How does a small protein grip a surface where acidic and basic side chains are interspersed with greasy ones? That was the problem posed by this site on a DUF2147 domain-containing protein from Oceanospirillales, and the binder was a nanobody. All structures and binding changes here were computed by a model, not measured.

Target: MIKHTDSVKAGLYCAFTSAVFSALMAPSSYGASGIDGLWDILDDTGTLDTTLHIYQRGDTHQFEGKAVILHRPQDQGAICSGCSGERYNQPIKGMIVLENMEKSPKRNAWYGRVLDPESGKTYSARLVSTNDNNALELCVYIATDRFCLSRQTWTRSKFTLPEG

Starting nanobody: QVQLQESGGGLVQAGDSLRLSCAASGRTANLNSMGWFRQAPGKEREFVAASERTNEIADSVKGRFTISRNNAKNTVYLQMNSLKPEDTAVYYCVASLASNSFRISSFENLIYWGQGTQVTVSS

Structure prediction before any mutation:
């Protein structure tokens, strides 16, 4: 019941956090146009491959994305052997694969970096919210998002992460 | 698995026109985008034009260059008008294959580049 801090009745938490939330997270009502949340990625055969959790990094205007679920059995235990630095040989599950995604002032699009966890290479990325915020279109590019190296459509996941 | 064959480069004078062609062959069933990049000496490779869902043209050549595509021949064309010395570069054809997989581990397996054709514009 209480997920709802908009429900003061369920606990002491609700009323105060709602007010503070409004002050800190001005327009959480923008969820319909944002990239935050859980997103499902299908492979080319239509089989569920990965779920990403996209979230705002602290109080910055930047978003990150973690690969929170690897759905294929053969991917369990996968590591990024091609990564550099702190990600070298680390598990892909839980790894930040989208970084520094910032909203464009000119378009309903977010720009940043995407990691290919198999090769360890990073590329420029553009995300556009579509289908009434039920899908994201990804363009992976090198020099310009006018020519995508890879174009993908991600769909909003039916799952929610447990708190904590 | 995709080969790109470029043609049409050369030496021309400022104000002249030139038409580049690039034909894709091989495994072209999932061919998605075709386009052109260029690289001048000492500079990084830069976008010129692409044909995908819409035609895209770089701002620096808008109004002078146009892109067209013959899907039946898997061929893309770059019409370059009113050429200027600053257009001197190696022009590379590029093509991408469609993929929806999160497994983007081989972008280079989804992207093919031509060997490039020199365009030199003298004053």
């Amino acid at each position: 019941m209480i997920k709802h801090t908009d429900s003061v009745k369920a606990g002491l938490y609700c009323a105060f956090t709602s007010a503070v939330f409004s002050a800190l997270m001005a327009p959480s009502s923008y969820g319909a146009s944002g990239i935050d949340g859980l997103w499902d990625i299908l492979d080319d055969t239509g089989t569920l491959d990965t779920t990403l959790h996209i979230y705002q990094r602290g109080d910055t205007h930047q978003f990150e994305g973690k690969a929170v679920i690897l759905h294929r059995p053969q991917d369990q235990g996968a590591i990024c052997s091609g990564c550099s630095g702190e990600r070298y040989n680390q598990p892909i599950k839980g790894m930040i694969v989208l970084e520094n995604m910032e909203k464009s002032p000119k378009r309903n699009a977010w720009y940043g970096r995407v990691l290919d966890p198999e090769s360890g290479k990073t590329y420029s990325a553009r995300l556009v919210s579509t289908n009434d915020n039920n899908a994201l279109e990804l363009c992976v590019y090198i020099a310009t998002d006018r020519f995508c190296l890879s174009r993908q459509t991600w769909t909003r996941s039916k799952f929610t992460l447990p708190e904590g | 698995q995709v080969q790109l064959q470029e043609s049409g480069g050369g030496l021309v004078q400022a104000g002249d026109s030139l038409r580049l062609s690039c034909a894709a062959s091989g495994r072209t069933a999932n061919l998605n985008s075709m386009g052109w990049f260029r690289q001048a000496p000492g500079k990084e490779r830069e976008f010129v034009a692409a044909s995908e869902r819409t035609n895209e043209i770089a701002d620096s050549v808008k109004g002078r260059f146009t892109i067209s595509r013959n899907n039946a021949k898997n061929t893309v064309y770059l019409q370059m008008n009113s050429l200027k010395p600053e257009d001197t570069a190696v022009y590379y054809c590029v093509a991408s294959l469609a993929s929806n997989s999160f497994r983007i581990s081989s972008f280079e397996n989804l992207i093919y580049w031509g060997q490039g054709t020199q365009v030199t514009v003298s004053s």

Residues are numbered sequentially along each chain, without an antibody numbering scheme. Every mutation was made on the incumbent, the best nanobody so far.

## Variant 1: N32R and R103F

In CDR1, N32 had no steady contact. In CDR3, R103 formed salt bridges with target D49 and D75 but sat near target R72. Predicted binding by the N32R/R103F variant surpassed that of the starting design, and it became the incumbent.

R32 packed on target R151, despite their like charges, and hydrogen-bonded to the target's C148 backbone. F103 lay against target D75, I92 and P117. Nonpolar packing may have been worth more than the salt bridges, though either mutation could have driven the gain.

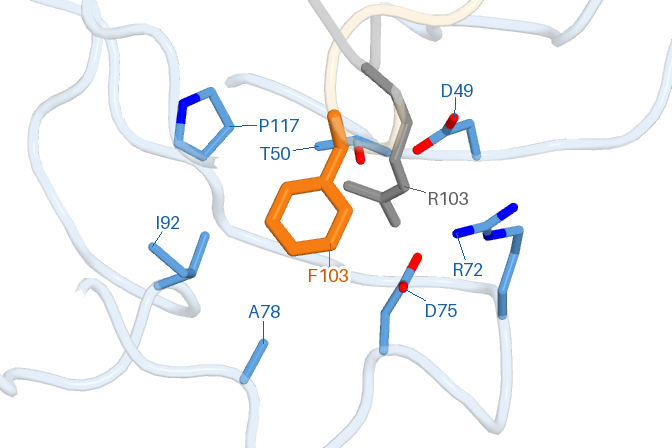
R103F near target D49, R72, D75, I92 and P117, with the old side chain gray, the new one orange and target residues blue. Throughout, dashed lines are the polar contacts of just the one model drawn; the text follows the consensus of the predictions, so the two can differ.

## Variant 2: S101G

CDR3's S101 touched target D43 and hydrogen-bonded to target D49. Relative to the incumbent, S101G seemed to strongly favor the modelled complex, and it was carried forward.

G101 made a backbone-to-backbone hydrogen bond with target L42, and its backbone also bonded to target Q152. Losing the side chain probably let the loop come close enough to pair main chains.

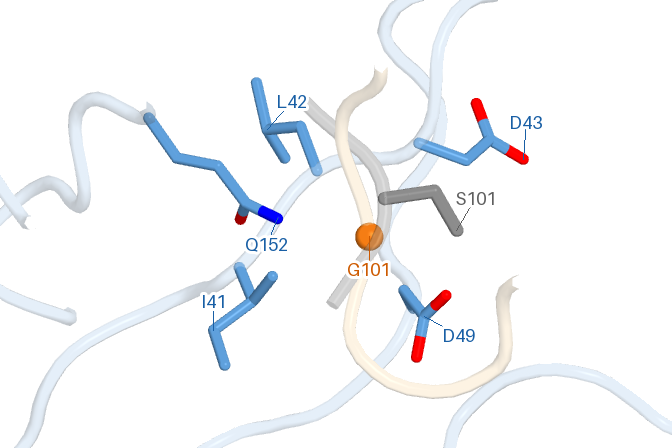
S101G near target L42, D43, D49 and Q152.

## Variant 3: I57Y and I111L

The backbone of I57, in CDR2, bonded to target R146, while CDR3's I111 packed on target F147 and L149. The I57Y/I111L variant roughly kept its predicted affinity, so the incumbent stayed.

Those contacts all survived, plausibly because one needed only backbone and leucine could cover the same greasy patch as isoleucine.

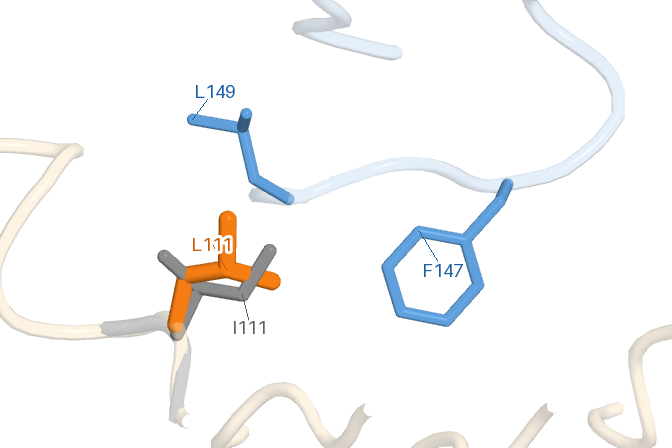
I111L beside target F147 and L149.

## Variant 4: R32S and F107L

R32 touched target C148 and R151. CDR3's F107 packed on target D116, Y123, V140, L149 and S150. By prediction, the R32S/F107L variant should have bound less tightly than the incumbent, and it was dropped.

S32 had no steady partner, and L107 kept only target Y123 and V140. Both smaller residues gave up contacts, so either could have been responsible.

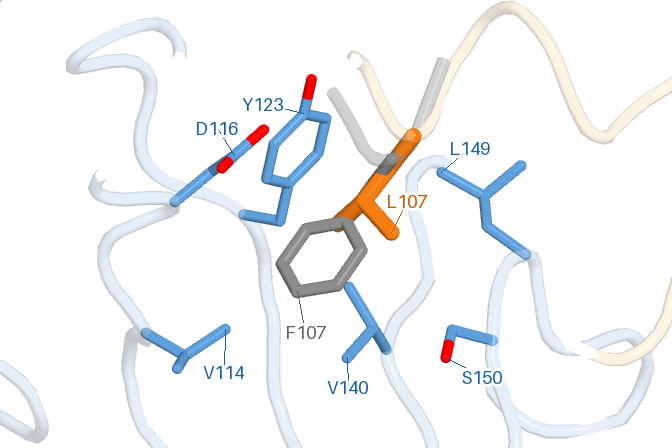
F107L among target D116, Y123, V140, L149 and S150.

## Variant 5: S106N and L110D

In CDR3, S106 hydrogen-bonded to target D116 and L110 packed on target S150. Honestly, the S106N/L110D mutant looked like a big step backward in the model.

N106 bonded through its backbone to target E118 instead, and D110 only grazed target L149 and S150. Trading leucine's packing for an unpaired charge may have been costly, but that change was not isolated.

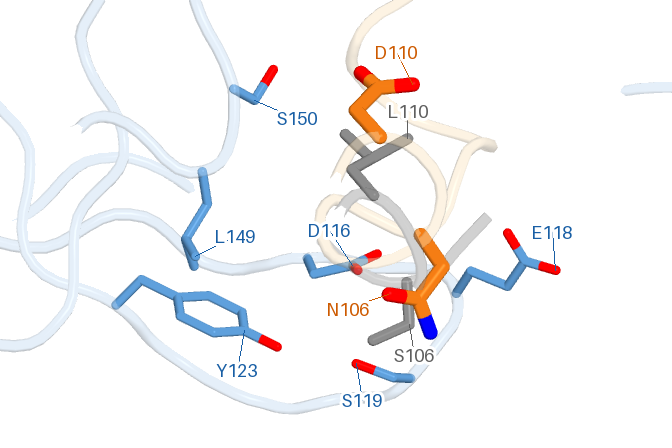
S106N and L110D near target D116, E118, L149 and S150.

## Variant 6: S99P

CDR3's S99 only brushed target D44, S150, R151 and Q152. With S99P introduced, binding was predicted to weaken.

P99 made little contact either, but elsewhere R32 lost its bond to target C148, and the binder's R53 lost its salt bridge to target E137. Proline's constrained backbone may have shifted the neighboring loops.

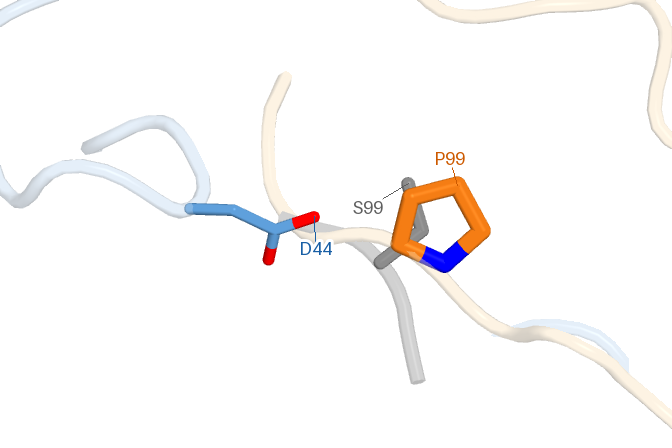
S99P near target D44.

## Variant 7: S99A and F102W

Alongside the lightly engaged S99, this variant changed CDR3's F102, which packed on target I41, T50, V97 and P117. Computed binding by the S99A/F102W variant resembled that of the incumbent, which stayed.

A99 remained peripheral. W102 additionally reached target A67, I92 and L115, hydrogen-bonding to the last one's backbone. The pocket apparently had room for a larger ring, but the pair brought no net benefit.

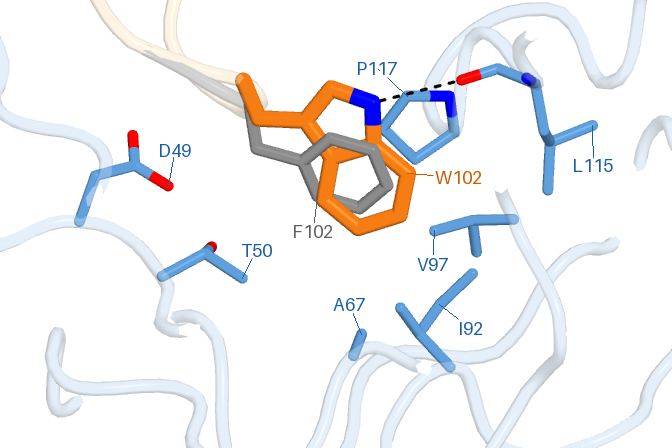
F102W among target T50, A67, I92, V97, L115 and P117.

## Variant 8: S33T and L110A

CDR1's S33 rested on target F147, and L110 on target S150. Relative to the incumbent, S33T with L110A seemed to strongly disfavor the predicted complex.

T33 still touched target F147, whereas A110 merely skimmed target L149. As in variant 5, a steep decline accompanied the loss of this leucine, hinting that its bulk mattered.

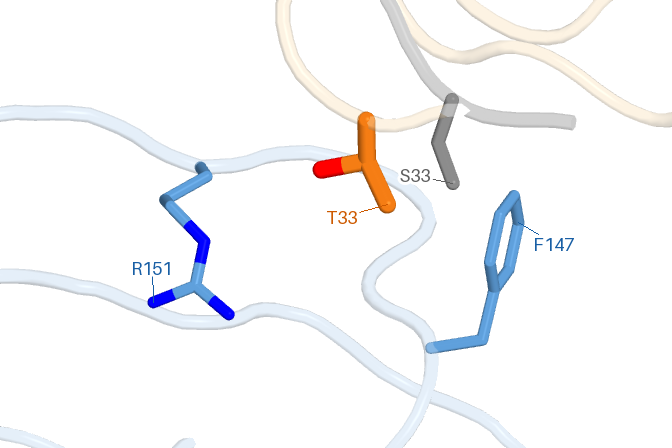
S33T near target F147 and R151.

## Variant 9: S99P and N100T

S99 made only glancing contacts, but its neighbor N100 packed on target D43 and D44, bonding to D44 through both side chain and backbone. The S99P/N100T variant lost predicted affinity.

P99 stayed marginal, while T100 bonded to the backbone of target L42 and D43 and packed on target Q152. Proline alone had already been unfavorable, leaving threonine's share unclear.

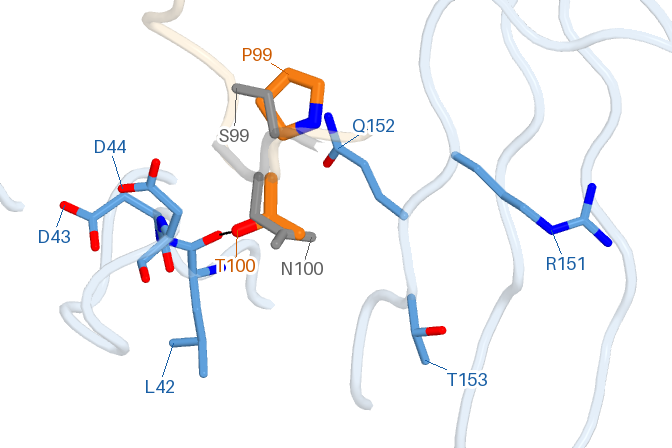
S99P and N100T near target L42, D43, D44 and Q152.

## Variant 10: V94I and F102D

CDR3's V94 packed on target F147, and F102 occupied its largely nonpolar pocket. The V94I/F102D variant was expected to bind far less tightly than the incumbent.

I94 kept its contact. D102 abandoned the pocket contacts and formed a salt bridge with target R72, but sat near the like-charged target D49. The new ion pair probably could not replace the ring's packing.

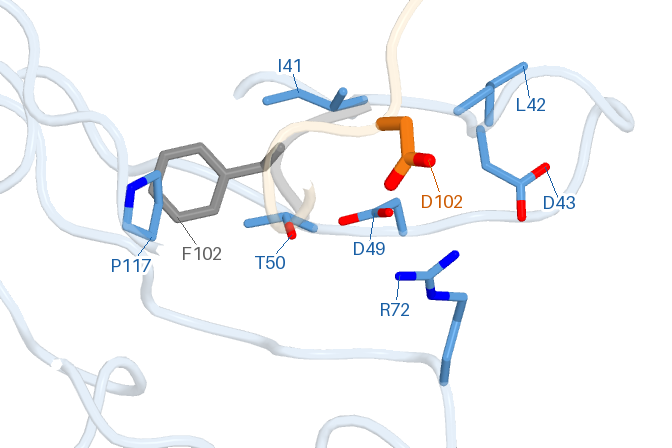
F102D near target I41, D43, D49, T50 and R72.

## Variant 11: I104G and S106P

CDR3's I104 just grazed target E118 and Q152, while S106 bonded to target D116. The I104G/S106P mutant looked like a predicted improvement, and it became the incumbent.

G104 hardly touched the target, and P106 packed on target E118, giving up the hydrogen bond. These contacts explained little. Glycine and proline may together have favored the loop's bound shape.

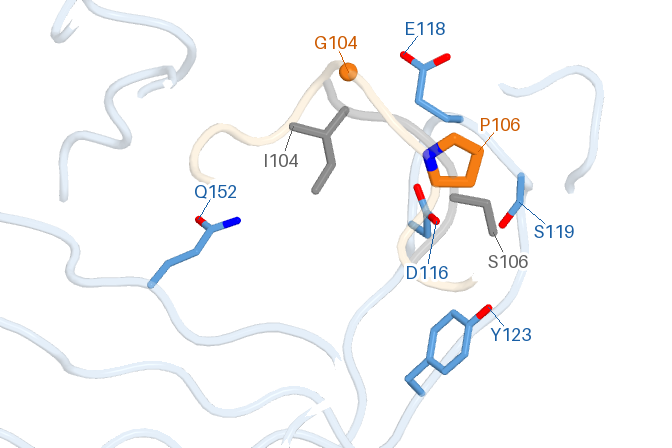
I104G and S106P near target D116, E118 and Q152.

## Variant 12: S96R

CDR3's S96 packed on target F147 and bonded to the target's C148 backbone. Introducing S96R weakened computed binding.

R96 kept that bond and packed on target L149, but R32 lost its contacts with target C148 and R151. A second long, positive side chain may have crowded it out.

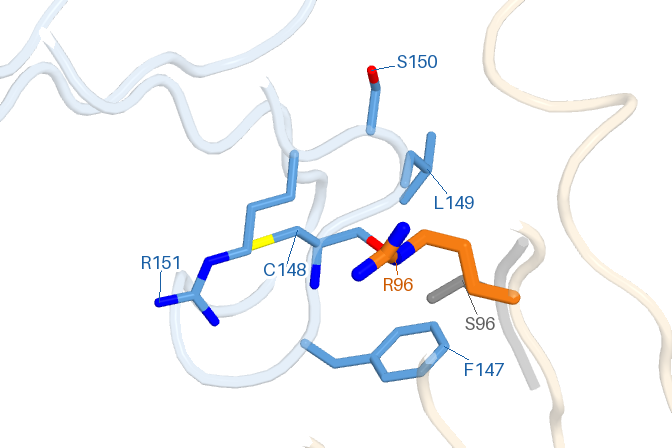
S96R near target F147, C148, L149 and R151.

## Variant 13: S33T and N100T

S33 sat against target F147, and N100 against target D43 and D44. Predicted binding by the S33T/N100T variant trailed that of the incumbent.

T33 held its contact, while T100 bonded to the backbone of target D43 and D44 but no longer packed on D44. Asparagine may have fitted this acidic turn better, although neither mutation was ever tested alone.

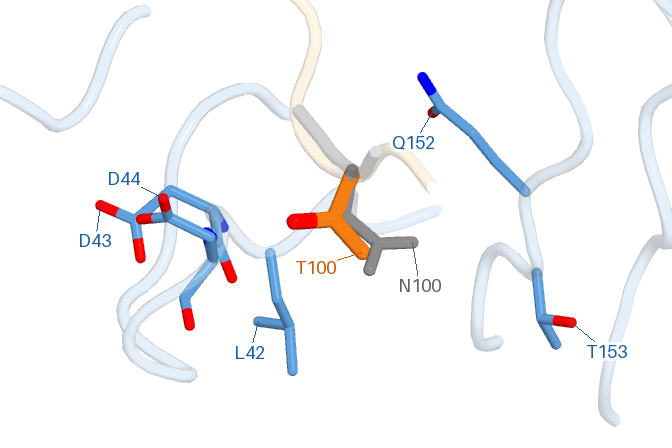
N100T near target L42, D43 and D44.

## Variant 14: F102Y and G104R

F102 lay against target I41, T50, V97 and P117, while G104 scarcely reached target E118. Relative to the incumbent, F102Y with G104R seemed to disfavor the modelled complex.

Y102 retained the packing and added a bond to the target's L115 backbone, and R104 touched target D43. The contacts did not explain the decline. Burying a hydroxyl or losing glycine's flexibility might have carried a cost.

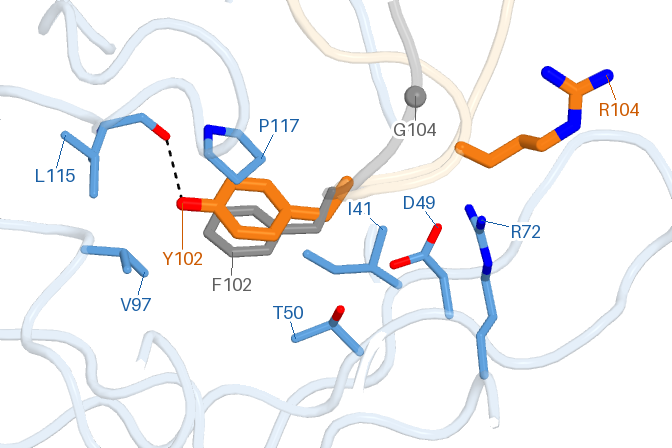
F102Y and G104R, with target I41, T50, V97, L115 and P117.

## Variant 15: F103I

F103 spread across target L70, D75, A78, I92 and P117. The F103I variant lost affinity in the prediction.

I103 still packed on target L70 and D75 but missed the rest. Being hydrophobic was apparently not enough without the ring's reach.

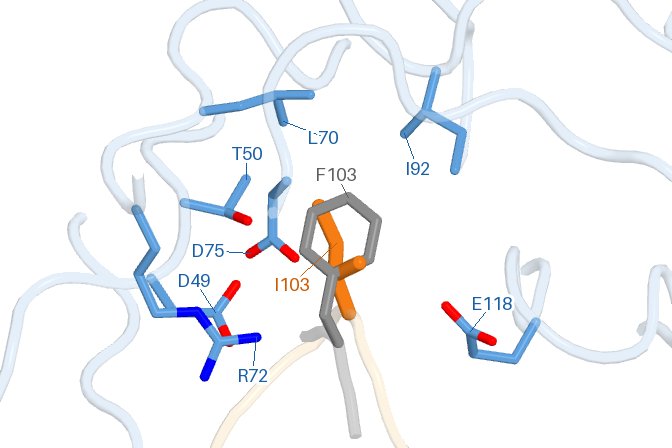
F103I near target L70, R72, D75 and I92.

## Variant 16: I57D and L110T

I57 bonded through its backbone to target R146, and L110 packed on target S150. According to the model, the I57D/L110T variant should have bound much less tightly than the incumbent.

D57 kept the backbone bond, while T110 exchanged packing for a bond to the target's L149 backbone. Every replacement of L110 so far had accompanied a large loss, pointing to the leucine, though always with another mutation present.

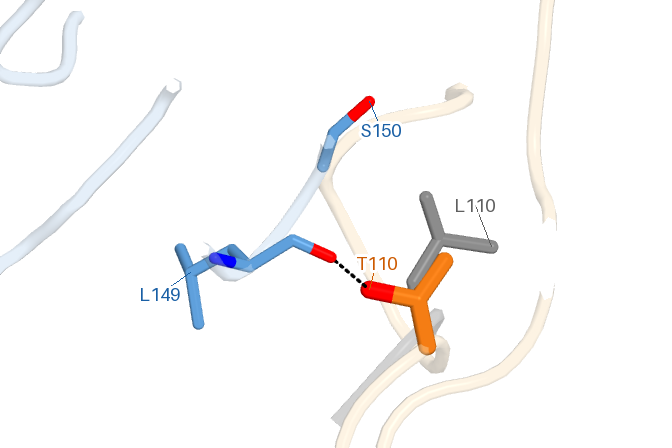
L110T beside target L149 and S150.

## Variant 17: N100D and G101N

N100 engaged target D43 and D44, and G101 paired backbones with target L42. Honestly, the N100D/G101N mutant looked like a step backward in predicted binding.

D100 lost the side-chain bond to target D44 and bonded to the target's T153 backbone instead. N101 packed on target D43 but lost the L42 pairing. Both an acid beside acids and added bulk at 101 were plausible culprits.

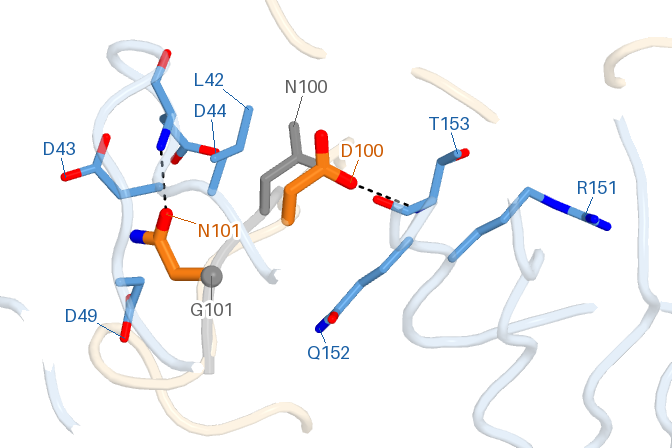
N100D and G101N near target L42, D43, D44 and T153.

## Variant 18: E52D and F102D

CDR2's E52 packed on and formed a salt bridge with target R151, while F102 filled its pocket. With E52D and F102D introduced, binding was predicted to weaken sharply.

D52 kept the salt bridge but not the packing. D102 landed near target D44 and D49, and N100 lost its bonds to target D44. As in variant 10, lost aromatic packing and charge repulsion were the likely causes.

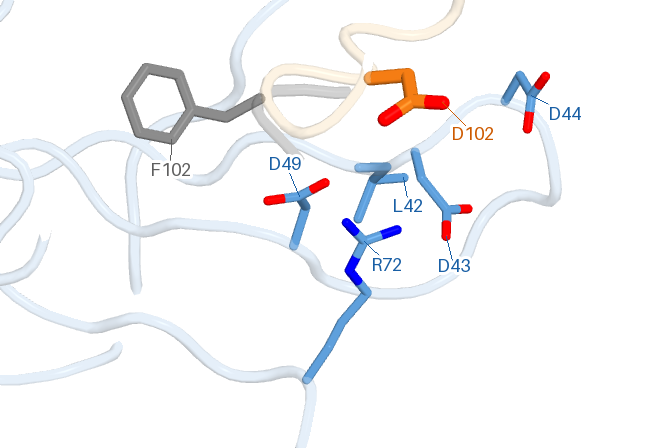
F102D near target D43, D44 and D49, with the old binder laid onto the new pose.

## The resulting design

The best design overall was variant 11, carrying N32R, S101G, R103F, I104G and S106P. Its interface was modelled with confidence, and its predicted binding was far better than the starting nanobody's.

Final nanobody: QVQLQESGGGLVQAGDSLRLSCAASGRTANLRSMGWFRQAPGKEREFVAASERTNEIADSVKGRFTISRNNAKNTVYLQMNSLKPEDTAVYYCVASLASNGFFGSPFENLIYWGQGTQVTVSS

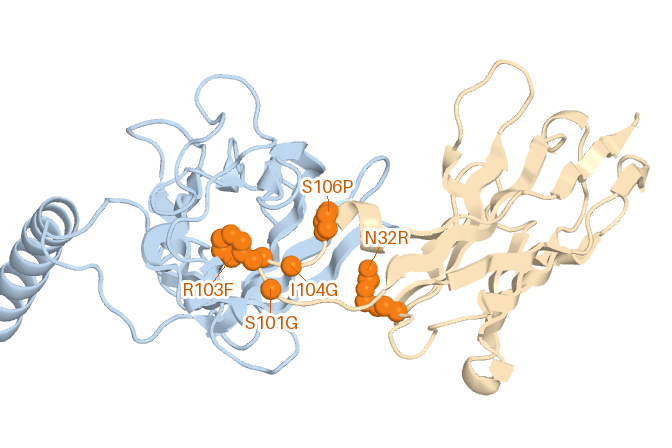
The final complex, with the target pale blue, the binder pale orange and side chains that differ from the start as orange spheres.

## What this target wants

The predictions favored a CDR3 that laid broad nonpolar side chains on the target: F102 against I41, V97 and P117, F103 across L70, A78 and I92, and F107 on Y123 and V140. They also favored keeping the binder's L110, and a shape that brought its backbone close, with glycine at 101 the clearest single gain and G104 and P106 helping as a pair.

Around that core, the favored binder had N100 bonded to target D44, R32 reaching target C148, and E52 and R53 paired with target R151 and E137. Binder F37, F47, V94 and I111 surrounded target F147.

The model argued against proline at binder position 99, arginine at 96 and isoleucine at 103. With less certainty, since these came in pairs, it also disfavored aspartate at 102 and smaller or polar residues at 110. Despite the site's many charges, extra salt bridges and hydrogen bonds were no guarantee of better predicted binding.